# Substitutions in a nanobody against a heavy-metal-associated domain protein

Our target is a heavy-metal-associated domain family protein from the Chlorobium/Pelodictyon group.

Target sequence: MKQDVRVEGMTCGGCERSVKEALMELEGVLSAEASFLENVVRVDYDPDMISIRAIMSVIVELGFRVVP

Starting nanobody, numbered sequentially along the chain: QVQLVESGGGLVQAGDSLRLSCAASGRTDSIFVIAWFRQAPGKEREFVAAIFWELGGEYYADSVRGRFTISKDNAKNTVNLRMNSLKSEDTAIYYCAAKLRRTSLRLRGSEAYDYWGQGTQVTVSS

Modelled complex:
């Protein structure tokens, strides 16, 4: 399942890499890409293993803000 | 200081359902994640499912995907694990654990959790 999550607070490529690495540690996340220029995190995930709210919680814990 | 008390374990037959509860008390506003782990005889403790305290997001081990549902009752500070389509390999002591702060994003490791309950036995006969 593919989904875009709007995310504020990422300011450089290091932030993008941190988000990708953190999300890719979660089983059920098939791919993750982050763009600080577009303020988006794009995830492909298995909804039977991980919910979108769990993905959002990880992004928030890294210090970024998820925008509805 | 968080206290966790599991309940709801028992003896069931394969294919049955069972609901476990984990009641949290103390400084529950400091909880980041509540998880269920299980330990079968002769095996190491393994991750089952987790729920993020604030947003309610769920995360499951592959071995239980589609069969187990974790949920949180905010009014009672209780996390529930509904286990459907139980198999004999689900037989274990089930533990509730709380992670208070993020030191890594590895949610599957028991070493990442700060507080533990005493456990509740689930036995699935075939």
């Amino acid at each position: 399942m593919k989904q875009d999550v709007r995310v504020e607070g990422m300011t450089c490529g290091g932030c993008e890499r941190s988000v990708k690495e953190a999300l890719m540690e979660l089983e059920g996340v098939l791919s993750a890409e982050a763009s600080f220029l577009e303020n988006v995190v794009r995830v492909d995930y298995d909804p039977d293993m991980i919910s979108i709210r769990a993905i959002m919680s990880v992004i928030v814990e890294l210090g970024f803000r998820v925008v509805p | 200081q968080v206290q966790l008390v599991e309940s709801g374990g028992g003896l069931v037959q394969a294919g049955d359902s069972l609901r476990l509860s984990c009641a949290a008390s103390g400084r529950t506003d400091s909880i980041f994640v509540i998880a269920w782990f299980r330990q079968a005889p002769g095996k190491e403790r393994e991750f089952v499912a987790a729920i993020f305290w604030e947003l309610g997001g769920e995360y499951y081990a592959d071995s239980v995907r589609g069969r187990f549902t974790i949920s949180k009752d905010n009014a009672k500070n209780t996390v529930n694990l509904r286990m459907n389509s139980l198999k004999s390999e689900d037989t274990a002591i089930y533990y509730c654990a709380a992670k208070l702060r993020r030191t890594s994003l590895r949610l599957r490791g028991s070493e990442a959790y700060d507080y533990w309950g005493q456990g509740t036995q689930v036995t699935v006969s075939s």

All the structures and binding effects here are computed predictions, not measurements, and they may be mistaken.

## L55P

We begin with L55P, which scores level with the starting design. In the binder's CDR2, Leu55 rests against the target's helical Met56 and Ser57, and its backbone hydrogen-bonds to Arg53. Proline gives up these interactions and only grazes Arg53 and Ser57. That it costs so little suggests they are dispensable. The starting design remains the current lead.

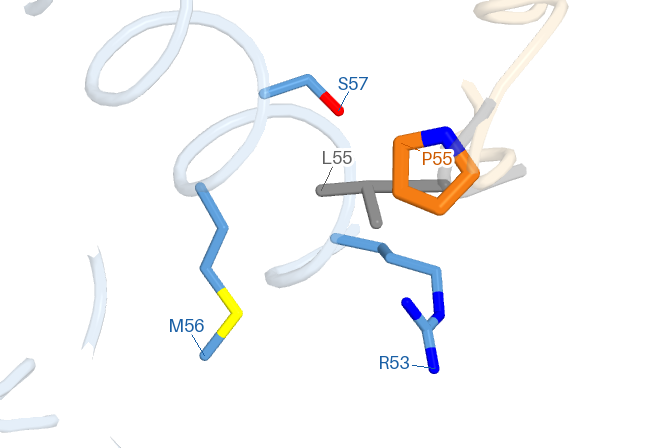
L55P beside target Arg53, Met56 and Ser57, with the old side chain gray, the new one orange and the target's residues blue. Throughout, dashed lines are the polar contacts of just the one model drawn; a bond that most other predictions lack is treated as absent in the text.

## V33A+T103S

With V33A+T103S, the modelled interface improves. Both side chains shrink, one in CDR1 and one in CDR3, and neither touches the target consistently before or after. Elsewhere, the binder's Arg101 gains a salt bridge to target Glu61, while its Arg65 and Arg102 stop packing against Asp48 and Glu61, respectively. Perhaps the loops settle differently, but we cannot tell which substitution is responsible. We carry both forward.

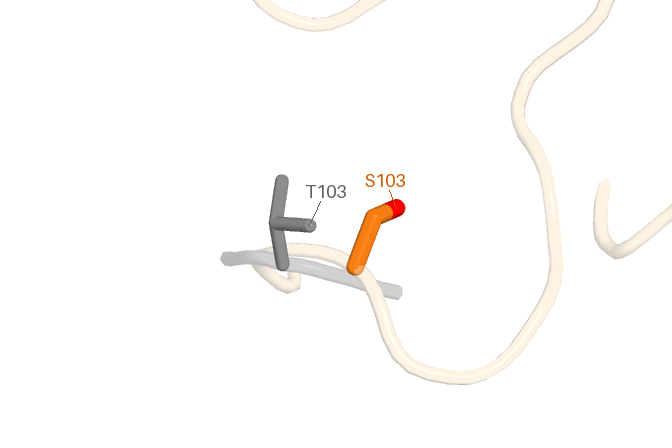
T103S, with no target residue near enough to draw.

## F52G

F52G scores far below the current lead. The binder's Phe52, in CDR2, lays its ring across Ala54, Ser57 and Val58 of the target helix. Glycine leaves nothing to cover this largely nonpolar patch, and the design has no reliable docked arrangement. The ring is probably an anchor, so we keep it.

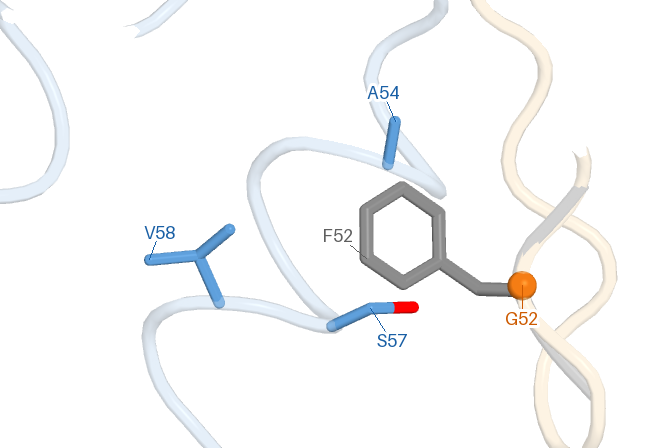
F52G with target Ala54, Ser57 and Val58.

## G57S

The modelled interface deteriorates sharply with G57S. The binder's Gly57, also in CDR2, only brushes the target's Ser51, Arg53 and Ala54, where a loop runs into the helix. With serine there, the nanobody cannot be placed with confidence. There may be no room for a side chain, or the loop may need backbone angles that glycine adopts most easily.

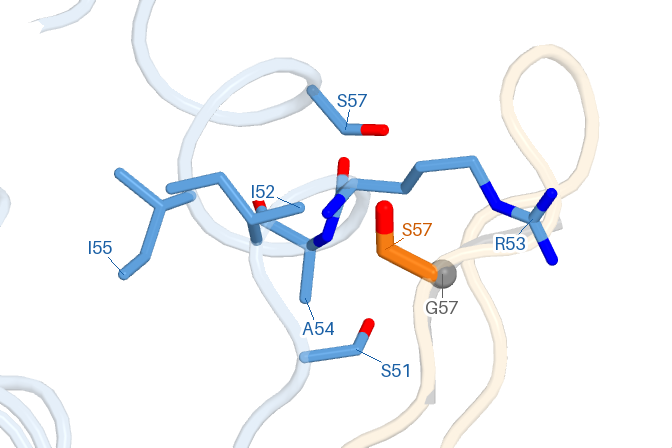
G57S laid onto the earlier design's pose, near target Ser51, Arg53 and Ala54.

## G57W

G57W also lands far below the current lead. Tryptophan puts a bulky double ring where glycine skims target Ser51, Arg53 and Ala54, and no dependable complex emerges. Since even serine is poorly tolerated, bulk alone is unlikely to be the whole explanation. Glycine stays.

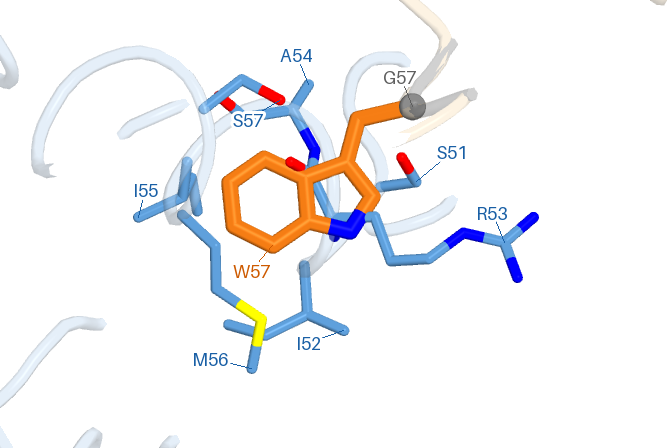
G57W laid onto the earlier design's pose, beside the target stretch from Ser51 to Ser57.

## L107I

Next is L107I, and it scores below the current lead. Leucine and isoleucine at this CDR3 position both make only glancing contact with target Leu26, so the contacts do not explain the drop. Branching nearer the backbone might suit the loop less well. We retain leucine.

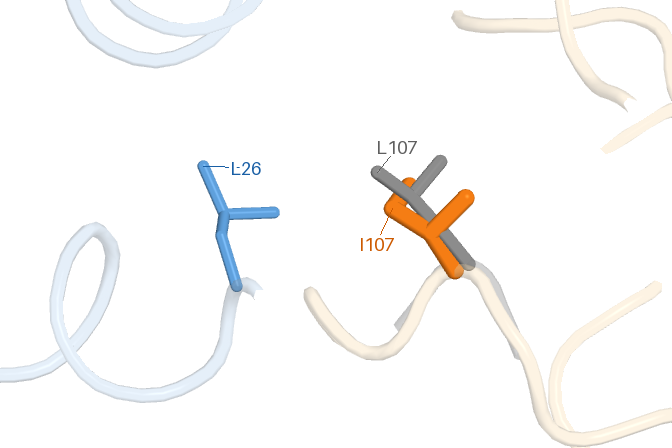
L107I with target Leu26.

## F32Y

F32Y leaves the modelled interface about as good as before. In the current lead, CDR1's Phe32 lies against target Ser57 and Glu61. Tyrosine keeps the aromatic ring and the Glu61 contact, though it no longer packs on Ser57. The added hydroxyl brings no apparent advantage, and we stay with phenylalanine.

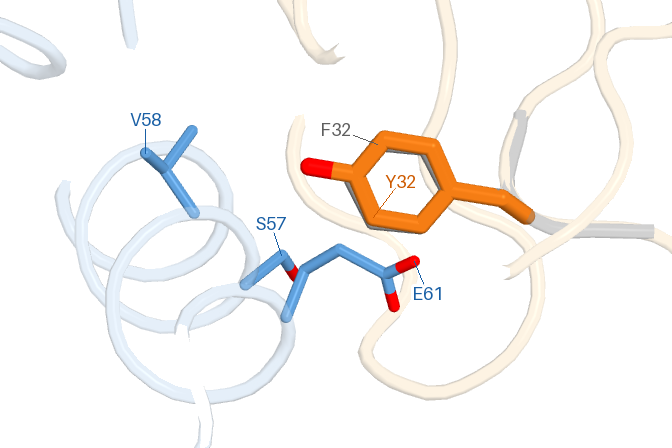
F32Y with target Ser57, Val58 and Glu61.

## F52G+R102M

The pair F52G+R102M scores far below the current lead. It removes the ring covering target Ala54, Ser57 and Val58, along with the charge of the binder's Arg102, a CDR3 residue whose backbone hydrogen-bonds to Glu61. The docking becomes uncertain. F52G does that by itself, so we learn little about methionine, and we keep neither substitution.

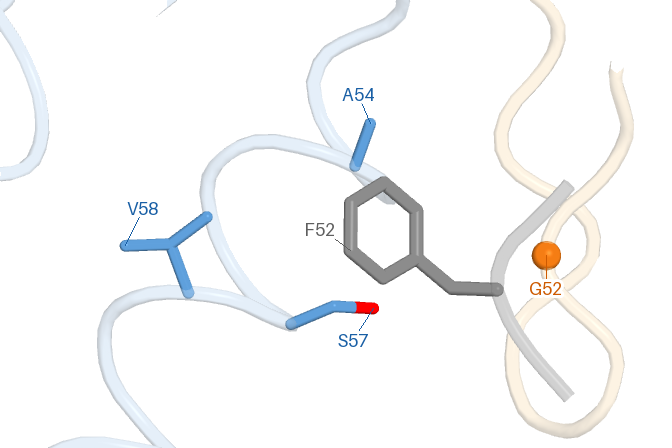
The F52G substitution of this pair, with target Ala54, Ser57 and Val58.

## E58K

With E58K, the modelled interface deteriorates severely. The binder's Glu58, in CDR2, holds target Ser51 through hydrogen bonds from both its backbone and its side chain. Lysine reverses the charge, and its ammonium group cannot accept a hydrogen bond as a carboxylate does. It may also be repelled by the nearby target Arg53. No convincing bound arrangement remains, and we set it aside.

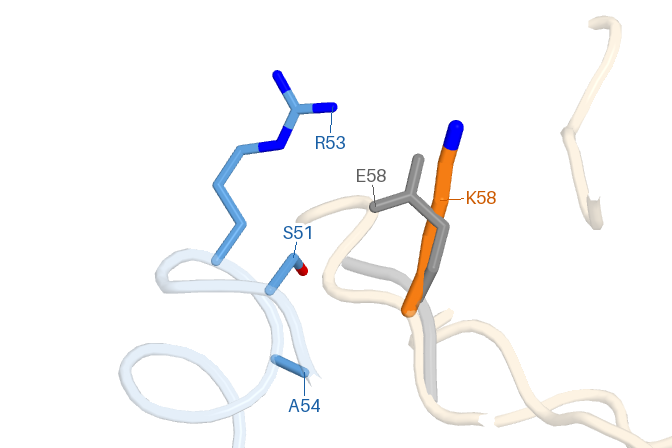
E58K laid onto the earlier design's pose, with target Ser51, Arg53 and Ala54.

## R102Q

R102Q comes in below the current lead. The hydrogen bond to target Glu61 survives, as we might expect for a bond made by the binder's backbone. What goes is the positive charge, so arginine may help through general attraction to that acidic residue. Arginine stays.

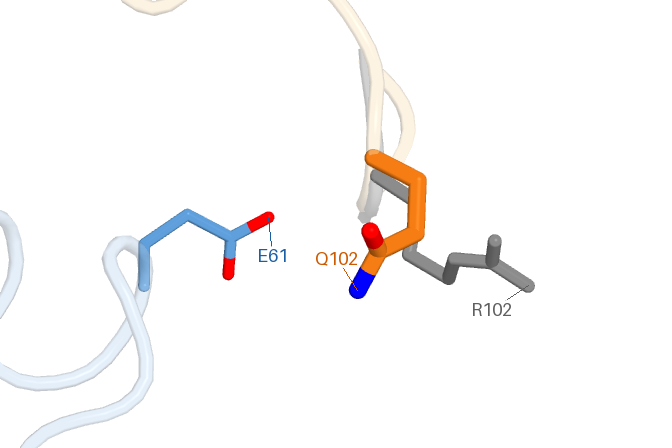
R102Q with target Glu61.

## G57A+L107Y

For G57A+L107Y, the design scores far below the current lead. Both original residues touch the target only lightly, Gly57 around Ser51, Arg53 and Ala54, and Leu107 at Leu26. With both enlarged, the nanobody has no well-defined placement. Our earlier substitutions for glycine make alanine a suspect, but tyrosine could contribute too. Neither goes forward.

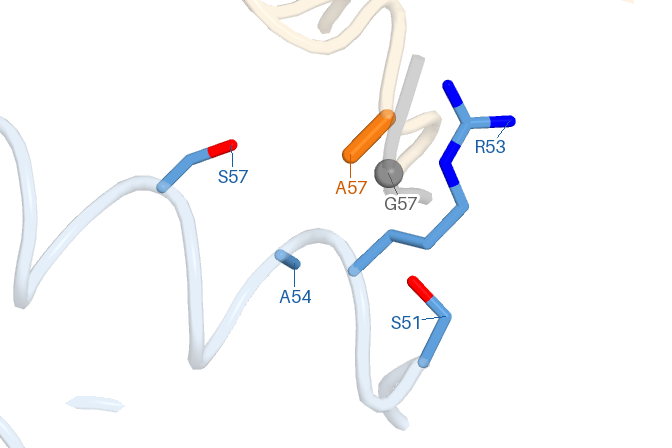
The G57A substitution of this pair, with target Ser51, Arg53, Ala54 and Ser57.

## E58D

E58D scores far above the current lead. Aspartate keeps the negative charge and makes the same kinds of hydrogen bond to target Ser51, while the binder's Leu55 loses its backbone bond to Arg53. No added contact accounts for the gain. Plausibly, a side chain one carbon shorter presents the carboxylate with better geometry and less motion to restrain. Together with the lysine result, this points to a short, acidic residue here. This design becomes the current lead.

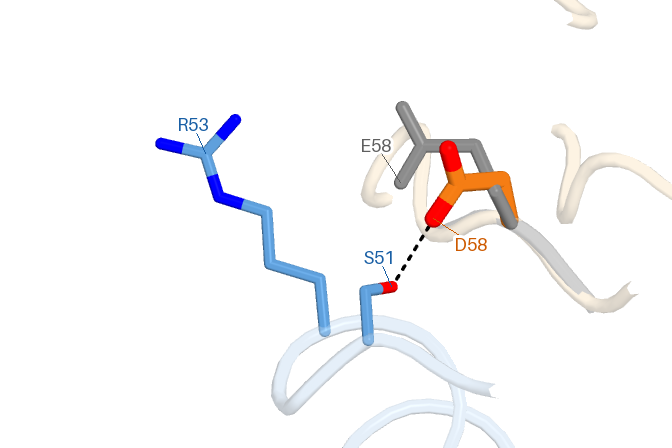
E58D with target Ser51 and Arg53.

## G109S

The modelled interface deteriorates markedly with G109S. Neither glycine nor serine at this CDR3 position has a lasting contact with the target, so the cause is not evident. Glycine may permit a loop shape that positions its neighbour, the binder's Arg108, for a salt bridge with target Glu27. We keep the glycine.

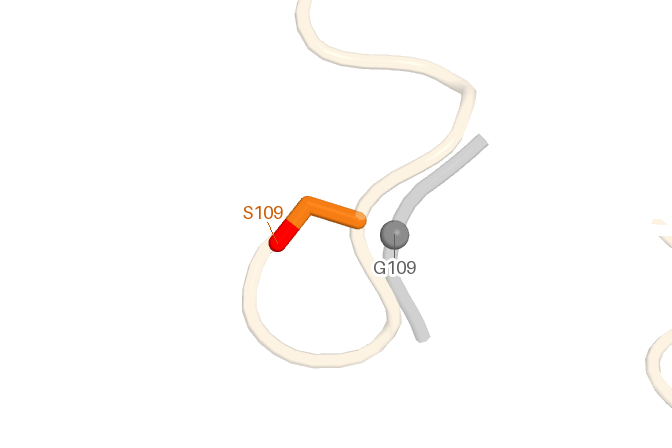
G109S, with no target residue within drawing range.

## F32L

F32L falls far below the current lead. Leucine still meets target Glu61 but loses Ser57, and the binder's Arg102 loses its backbone bond to Glu61. The binder's Leu55 regains its bond to Arg53 and its Tyr60 gains packing on Met49, without making up the difference. Tyrosine also lets go of Ser57 at no clear cost, so the missing flat ring is the likelier explanation. Phe32 stays.

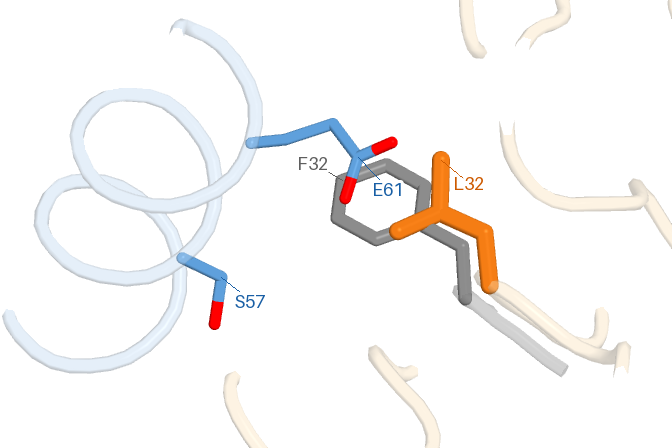
F32L with target Ser57 and Glu61.

## K99L

When we make K99L, the modelled interface improves. This position at the base of CDR3 has no steady contact with the target as either lysine or leucine. Further along the loop, however, the binder's Leu105 gains packing against target Val58. Replacing a charged side chain with a hydrophobic one may help seat the loop against the helix. We add Leu99 to the current lead.

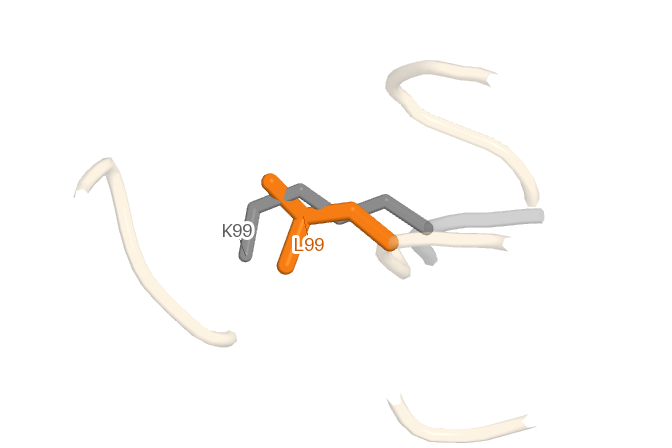
K99L, with no target residue close enough to show.

## F32R

F32R scores far below the current lead. Arginine packs against target Glu61 and forms a salt bridge with it, but leaves Ser57. In the binder, Arg102 loses its bond to Glu61 and Leu55 comes away from Met56, while Phe52 and Arg65 pick up contacts with Glu61 and Asp48, respectively. As with leucine, the ring and the Arg102 bond disappear together. An aromatic shape seems to matter more here than a complementary charge, so we keep phenylalanine.

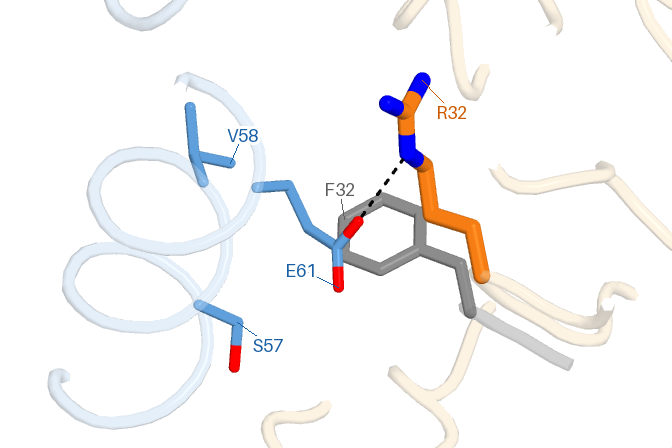
F32R with target Ser57, Val58 and Glu61.

## G57M

With G57M, the modelled interface deteriorates badly. Methionine is flexible, yet putting it where glycine passes close to target Ser51, Arg53 and Ala54 leaves no trustworthy docked structure. Small polar, large aromatic and flexible hydrophobic replacements all behave alike, which suggests a need for glycine's small size or backbone freedom. We leave it in place.

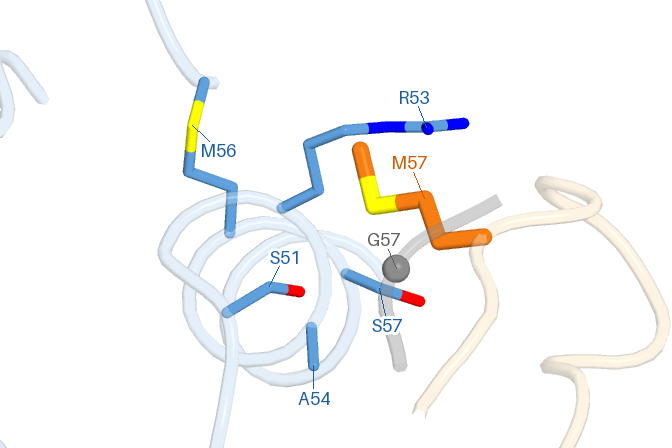
G57M laid onto the earlier design's pose, with target Ser51, Arg53, Ala54, Met56 and Ser57.

## What this target wants from a binder

Our best design carries V33A+T103S+E58D+K99L. It scores far above the starting nanobody, and its interface is predicted with confidence.

Final sequence: QVQLVESGGGLVQAGDSLRLSCAASGRTDSIFAIAWFRQAPGKEREFVAAIFWELGGDYYADSVRGRFTISKDNAKNTVNLRMNSLKSEDTAIYYCAALLRRSSLRLRGSEAYDYWGQGTQVTVSS

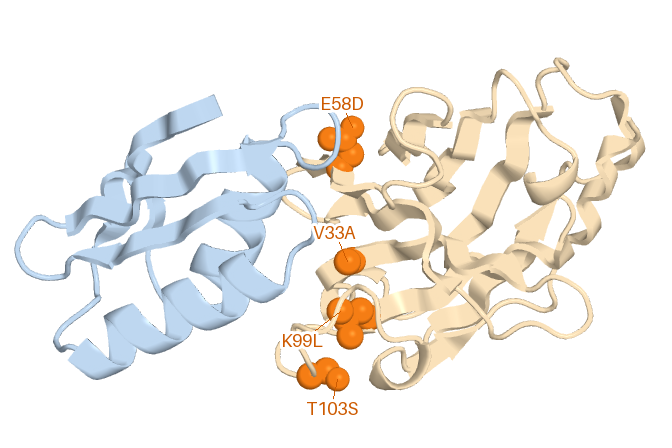
The final complex, with the target pale blue, the binder pale orange and the side chains that differ from the start as orange spheres.

Along the target helix, the predictions favor aromatic rings: the binder's Phe52 over Ala54, Ser57 and Val58, and phenylalanine or tyrosine at binder position 32 against Glu61. In CDR2 they favor glycine at 57, followed by a short, acidic Asp58 that hydrogen-bonds to target Ser51. Position 55 appears more forgiving. In CDR3 they prefer arginine to glutamine at 102 and leucine to isoleucine at 107. Away from direct contact, they favor Leu99, Gly109 and the pairing of Ala33 with Ser103.

Other binder residues support the modelled interface, although we have not varied them. Tyr59 packs against target Leu26, Glu27 and Ile50, while Tyr60 pairs its backbone with that of Met49, which Asp62 also touches. Leu105 lies on target Val58, Glu61 and Leu62. Arg65 forms salt bridges with target Asp46 and Asp48, and Arg108 forms one with Glu27.

The predictions argue against losing the ring at binder position 32 or 52, adding a side chain at 57 or 109, and putting a positive charge at 58. As arginine at 32 shows us, an extra salt bridge need not repay the loss of a well-suited shape.